# Mutating a nanobody against ribosomal protein bS6

The starting design was a nanobody (VHH) modelled against bS6, a protein of the small ribosomal subunit, from Cyanophyceae. Every structure and binding outcome here was computed, and none was measured.

Target sequence: MTVKRLYETMYILRPDLPDQEADAAIAKYQDFLVQQEAEEITIQHRGRRRLAYDIKGHREGIYIQLNYSAIPTTIEALERSMRLADDVIRYMTIKLEPEAVEESAEDIPDAEAPIEEVDTVVE

Starting nanobody: QVQLQESGGGLVQPGGSLRLSCAASGSTSSINSIGWYRQVPGKERELVATIATSGGKVFADSARGRFTISRGNAKNTVYLQMNNLKPEDTAVYYCWSFISSGGDYTTWGQGTQVTVSS

In silico complex, binder last:
């Protein structure tokens, strides 16, 4: 049995989605986490933000933050779903460390490198 | 089609509690999850809490620890218990549902006003 760990996924929706489509997309990913048995799921709608760079021809996006407890296969499935979706222009997941971790030799994760999760994502 | 009716909004003092109810009717077997969004004037709607048919729950970070969500026995009524209310919780609260039958979409209730003010 694999131990669940804390993760944070930030994803960005196209800014040109009608409100109902944006709401449905947000609902879909939270429902996806529930179906994958993620726990302690919280969500923060961070609003429309200007992007530092153009992503898929957009200069802004709708930022959504998910925090949850899950096993790694759940993250893989979530990101695959986002990678295949037309409405997500970028996503990034980080593993959250327990408080006060001295160091378990956790080097800078490759998450600092450019993220190339989907063929339509700039990066 | 699914229809949603909210009740339970009102005026409450900071630190107080309020319980919202949402009754669903119509094609309720098609609902994947049901719950609550809220909207402060001049801002976009934000999720507060949802509960899936499986019983899995999702909370906004601002609601975690203060709000709970539950279903009634018939699963067509959803309750949002809001405790330790703060002025920033003032908003119109909308019941909504997520349906994944024939395509993903959401549907909304008409909203109920919650005002937290001394």
């Amino acid at each position: 049995m694999t131990v669940k760990r804390l993760y944070e996924t930030m994803y960005i929706l196209r800014p040109d989605l009608p409100d109902q489509e944006a709401d449905a997309a947000i609902a879909k990913y939270q429902d996806f986490l529930v179906q994958q048995e993620a726990e302690e799921i919280t969500i923060q709608h961070r609003g429309r933000r200007r992007l530092a760079y153009d992503i898929k021809g957009h200069r802004e996006g709708i930022y959504i933050q998910l925090n949850y407890s899950a096993i790694p296969t759940t993250i893989e499935a979530l990101e695959r779903s986002m990678r295949l979706a037309d409405d997500v222009i970028r996503y990034m997941t980080i593993k959250l460390e327990p408080e006060a971790v001295e160091e378990s030799a956790e080097d800078i994760p490759d998450a600092e490198a450019p993220i190339e999760e989907v063929d339509t994502v700039v990066e | 089609q699914v229809q949603l009716q909210e009740s339970g909004g009102g005026l409450v003092q900071p630190g107080g509690s309020l319980r919202l109810s949402c009754a669903a009717s119509g094609s309720t077997s098609s609902i994947n999850s049901i719950g609550w969004y809220r909207q402060v004037p001049g801002k976009e709607r934000e999720l507060v809490a949802t509960i899936a048919t499986s019983g899995g729950k999702v909370f906004a970070d601002s609601a975690r620890g203060r709000f709970t969500i539950s279903r009634g026995n018939a699963k067509n009524t959803v309750y949002l218990q809001m405790n330790n209310l703060k002025p920033e919780d003032t908003a119109v609260y909308y019941c909504w549902s997520f349906i994944s039958s024939g395509g993903d979409y959401t549907t909304w209730g008409q909203g109920t006003q919650v005002t937290v003010s001394s």

Residues are numbered sequentially along each chain, without an antibody numbering scheme. The nanobody sat across a helix and a neighbouring strand. On the helix, its CDR3 residues W96 and F98 lay against target A27, with F98 also reaching K28 and D31. Binder T106 rested on target D23 and A24 and made a backbone hydrogen bond to Q20.

Along the strand, F59 in CDR2 formed backbone-to-backbone hydrogen bonds with target I41 and I43, while binder V58 nestled against both and against Q30. Framework residues L47 and R64 met target I43 and T42, respectively.

## Round 1: F98Y

Following F98Y, the target was predicted to be bound far better than by the starting design. The tyrosine covered target A27, K28 and D31, just as the phenylalanine had. Its hydroxyl may suit the charged surroundings, but the unchanged contacts do not explain so large a gain. Y98 was carried forward.

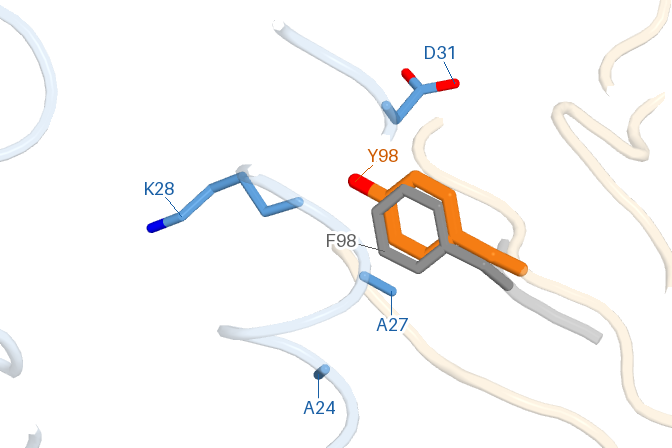
F98Y near target A24, A27, K28 and D31, with the old side chain gray, the new one orange and target residues blue. Throughout, dashed lines are the polar contacts of just the one model drawn; some don't hold up in repeat predictions, and the text doesn't count them.

## Round 2: Y98K

Under Y98K, the modelled interface became much weaker than in the best design so far. The ring had spanned target A27, K28 and D31, whereas the lysine variant could not be placed reliably. A flexible, charged chain probably replaces that flat surface poorly, even with an aspartate nearby. Y98 stayed.

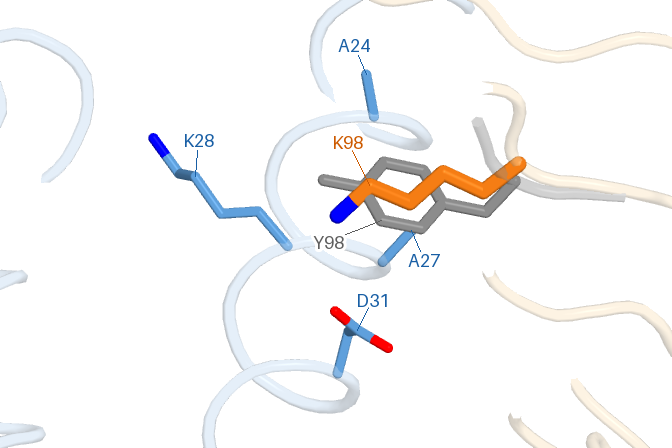
Y98K laid onto the earlier pose, beside target A24, A27, K28 and D31.

## Round 3: S29F

Following S29F, predicted binding was sharply reduced. This CDR1 serine had made no consistent contact with the target, yet phenylalanine left the binding position uncertain. The contacts offer no explanation, though the bulky ring may have disturbed the loop. The mutation was dropped.

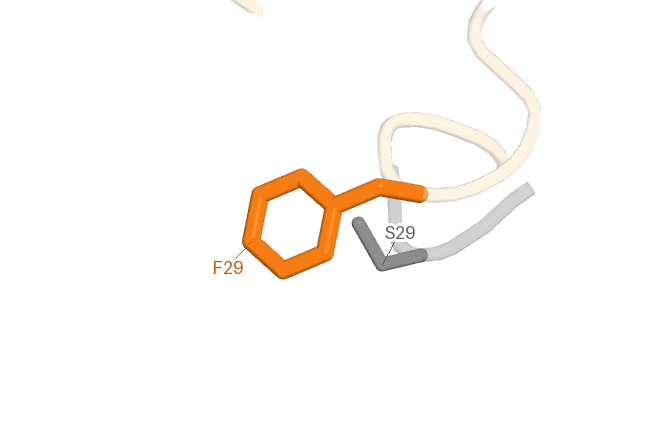
S29F, with no target residue close enough to be drawn.

## Round 4: W96I

When W96I was put into the binder, computed affinity fell steeply. The CDR3 tryptophan had lain against target A27, and with isoleucine no dependable arrangement emerged. Alanine leaves an open patch on a helix, which a broad ring presumably covers better than a smaller branched chain. W96 was retained.

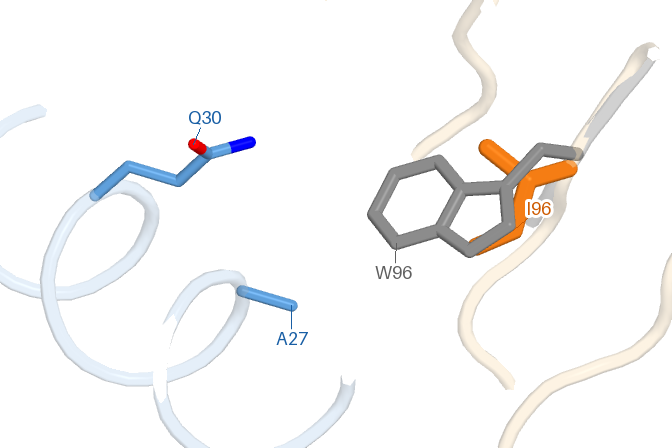
W96I laid onto the earlier pose, beside target A27 and Q30.

## Round 5: S54V + T106Y

The short version for S54V + T106Y: likely much worse binding, by prediction. In the best design so far, S54 in CDR2 only grazed target V34, and T106 grazed Q20 and A24. The variant had no trustworthy placement. Tyrosine may have been too bulky beside the helix, but the two effects could not be separated. Neither mutation was kept.

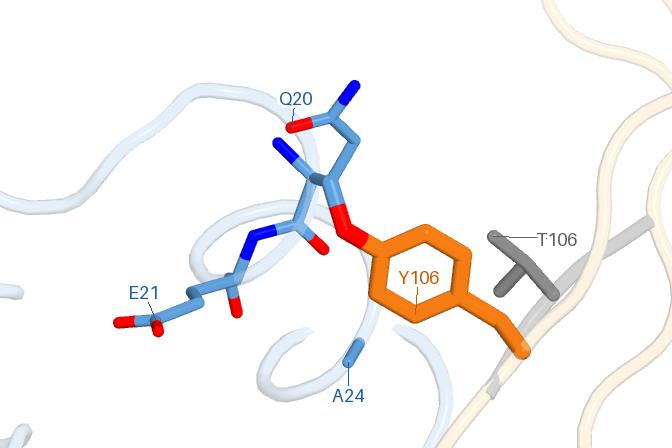
T106Y near target Q20, E21 and A24.

## Round 6: N32R + T106I

Following N32R + T106I, the target was expected to be bound better than by the best design so far. In CDR1, N32 had only brushed target D31 and Q35, while the longer, positive arginine lay against D31 and formed a salt bridge with it.

In CDR3, I106 settled onto target D23 and A24 and restored the backbone hydrogen bond to Q20 seen at the start. Isoleucine keeps threonine's branching and adds nonpolar surface. Either mutation could have supplied the gain, and both were carried forward.

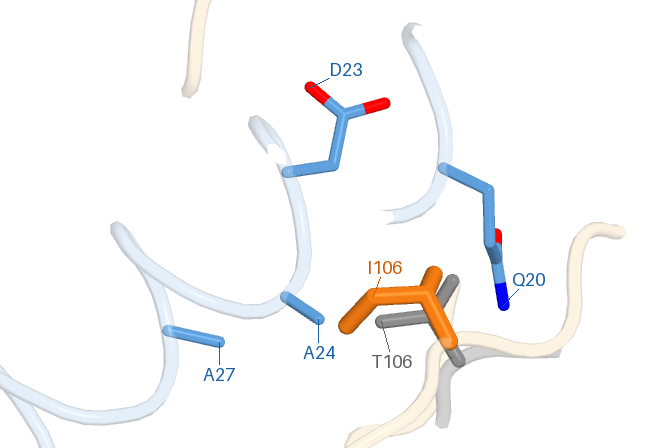
T106I near target Q20, D23, A24 and A27.

## Round 7: S54Y + D104N

Under S54Y + D104N, the predicted interface became much weaker. Y54 lost the serine's faint contact with target V34 and found no steady substitute. In CDR3, D104 had skimmed target A24 and K28, and N104 rested more closely on K28, though without a negative charge. Binder I106 also lost its hydrogen bond to target Q20. The pair was discarded.

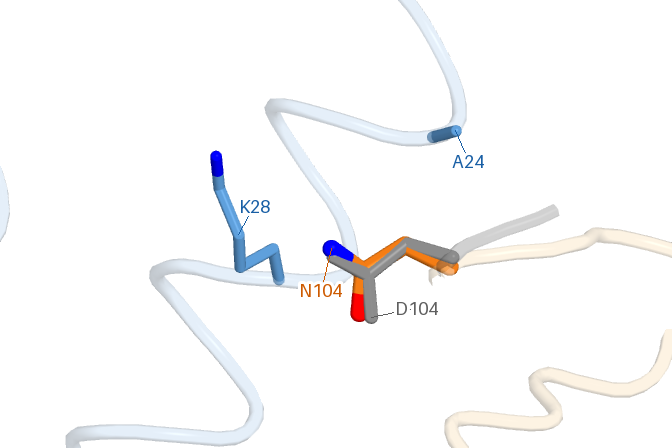
D104N from round 7, near target A24 and K28.

## Round 8: K57I + D104N

Following K57I + D104N, modelled binding was greatly reduced. Position 57 in CDR2 still just reached target I41, and position 104 still skimmed A24 and K28, but the bond from binder I106 to target Q20 again disappeared. Its presence in both pairs made D104N a suspect, although it was not tested alone. Both mutations were dropped.

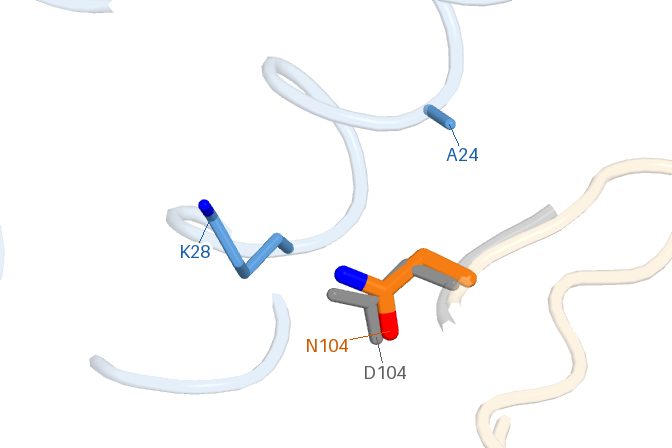
D104N from round 8, near target A24 and K28.

## Round 9: Y98K

When Y98K was put into the binder now carrying R32 and I106, predicted affinity fell steeply again. No reliable arrangement replaced the tyrosine's contacts with target A27, K28 and D31. The added contacts on either side apparently could not make up for the ring, and Y98 stayed.

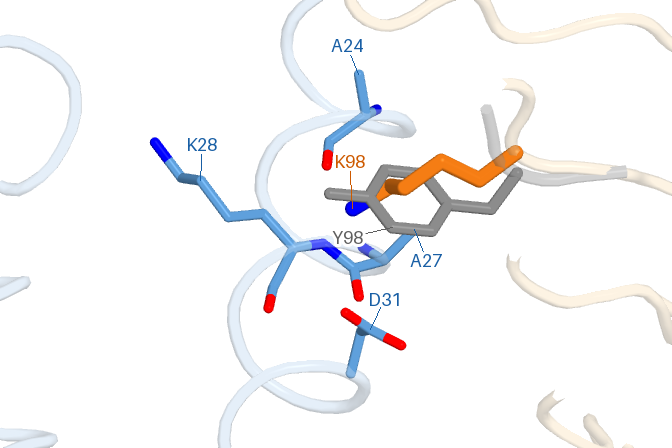
Y98K from round 9 laid onto the earlier pose, beside target A24, A27, K28 and D31.

## Round 10: I106S

The short version for I106S: likely much worse binding in the model. Isoleucine had covered target D23 and A24 and bonded through its backbone to Q20, while serine held no steady contact. Serine has the same backbone atoms, so the larger, branched side chain probably held this stretch against the helix. I106 was retained.

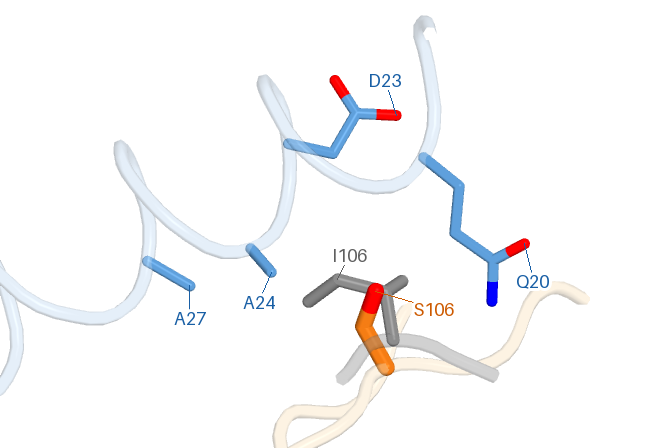
I106S near target Q20, D23, A24 and A27.

## Round 11: Y98K + Y105F

Following Y98K + Y105F, the target was predicted to be bound far worse than by the best design so far. Y98 had covered target A27, K28 and D31, while Y105 in CDR3 lightly met Q20 and A24. The variant's placement was uncertain. Since Y98K alone had done similar damage, little could be learned about Y105F. Neither was kept.

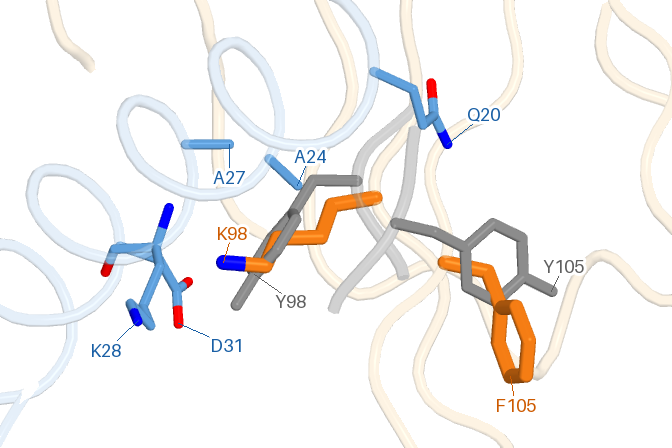
Y98K + Y105F laid onto the earlier pose, beside target Q20, A24, A27, K28 and D31.

## Round 12: T50M + Y98T

Under T50M + Y98T, the computed interface became much weaker. T50 in CDR2 had hydrogen-bonded to target Q30, and methionine lacks its hydroxyl. Threonine at 98 offered no ring to cover target A27, K28 and D31. Either loss might explain why no convincing complex emerged, and the pair was discarded.

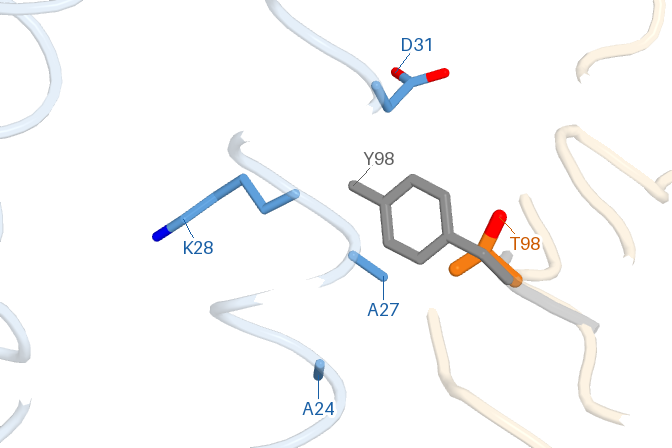
Y98T laid onto the earlier pose, beside target A24, A27, K28 and D31.

## Round 13: R32S + I106Q

Following R32S + I106Q, predicted binding was sharply reduced. Serine could not make the arginine's salt bridge to target D31, and glutamine put a polar, flexible chain where isoleucine had rested on target D23 and A24. The variant could not be positioned reliably, and neither mutation could be singled out. R32 and I106 stayed.

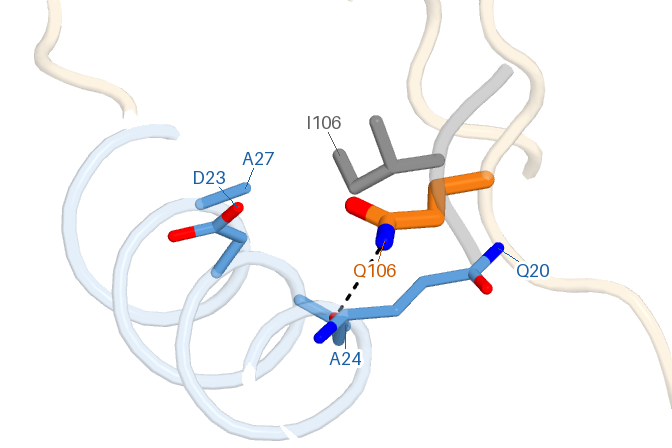
I106Q near target Q20, D23, A24 and A27.

## Round 14: Y98Q

When Y98Q was put into the binder, expected affinity fell a long way. Glutamine only brushed target A27 and D31 and lost the tyrosine's contact with K28. Because glutamine is neutral, the earlier trouble with lysine probably reflected the missing ring more than the added charge. Y98 was retained.

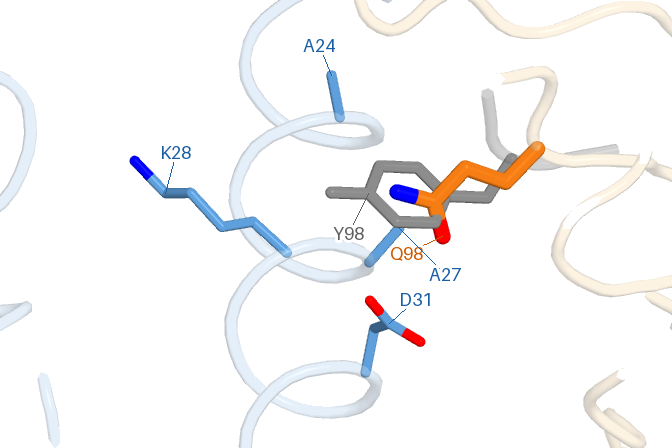
Y98Q near target A24, A27, K28 and D31.

## Round 15: S100A + D104P

The short version for S100A + D104P: likely better binding, by prediction. Position 100 in CDR3 made no steady target contact as either residue. P104 grazed target Q20 where D104 had grazed A24 and K28, and binder I106 lost its hydrogen bond to Q20.

These contacts do not explain the gain. Proline may have stiffened the loop helpfully, but its effect was not isolated. The result also suggested that losing the Q20 bond or the charge at 104 did not by itself explain rounds 7 and 8. Both mutations were carried forward.

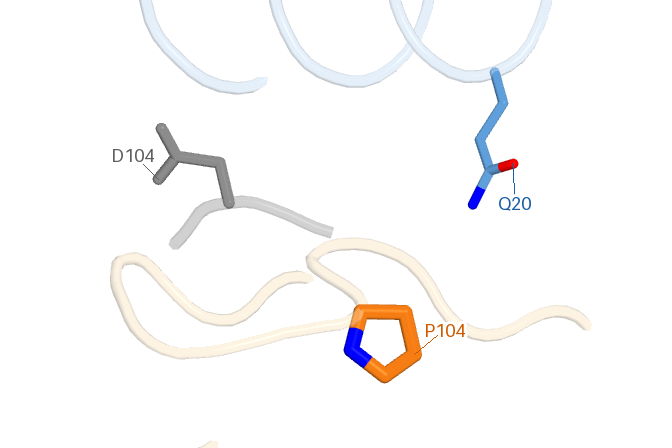
D104P near target Q20, with the old binder laid onto the new pose.

## Round 16: F59H + Y98Q

Following F59H + Y98Q, the target was predicted to be bound far worse than by the best design so far. F59 had paired with the backbone of target I41 and I43, and Y98 had covered A27, K28 and D31. The variant had no dependable placement. Histidine could in principle keep the backbone bonds, and Y98Q had already been costly alone, so the role of F59H remained unclear. Both were dropped.

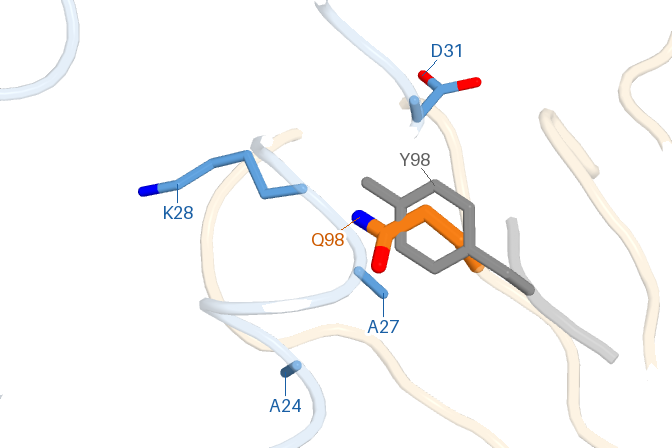
Y98Q from round 16, near target A24, A27, K28 and D31.

## The resulting design and what bS6 wants

The best design overall came from round 15 and carried N32R + F98Y + S100A + D104P + T106I. It was predicted to bind far better than the start, with a confidently modelled interface.

Final nanobody: QVQLQESGGGLVQPGGSLRLSCAASGSTSSIRSIGWYRQVPGKERELVATIATSGGKVFADSARGRFTISRGNAKNTVYLQMNNLKPEDTAVYYCWSYIASGGPYITWGQGTQVTVSS

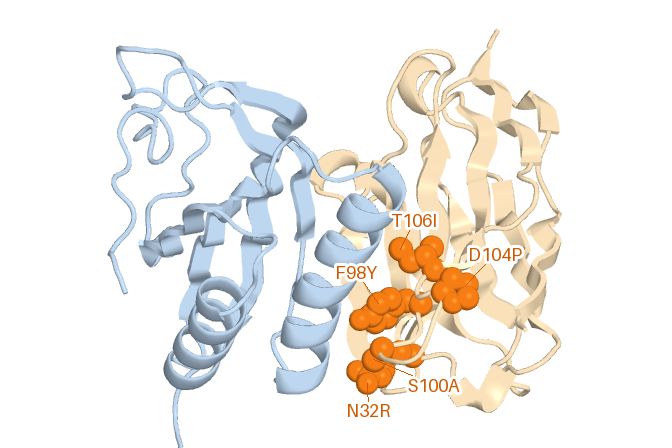
The final complex, with the target pale blue, the binder pale orange and side chains that differ from the start as orange spheres.

On the helix, the predictions favor aromatic rings over target A27: tryptophan at binder position 96 and tyrosine at 98, which also covers target K28 and D31. They favor a branched, nonpolar side chain at 106, against target D23 and A24, with binder Y105 also resting on A24. Arginine at binder position 32 suits target D31 and also lies against Q35, although its benefit was seen only together with I106. Likewise, binder A100 and P104 are supported only as a pair.

Along the strand, the final model retained backbone pairing from binder F59 to target I41 and I43, joined by a backbone bond from framework D61 to I43. Nonpolar L47 and V58 covered target I43, and binder R64 met T42. These contacts look worth preserving, though their individual importance was not tested.

The predictions argue against removing the rings at binder positions 96 or 98, shrinking 106 to serine, or placing phenylalanine at 29. Asparagine at 104 and larger residues at 54 also warrant caution, though both appeared only in paired mutations.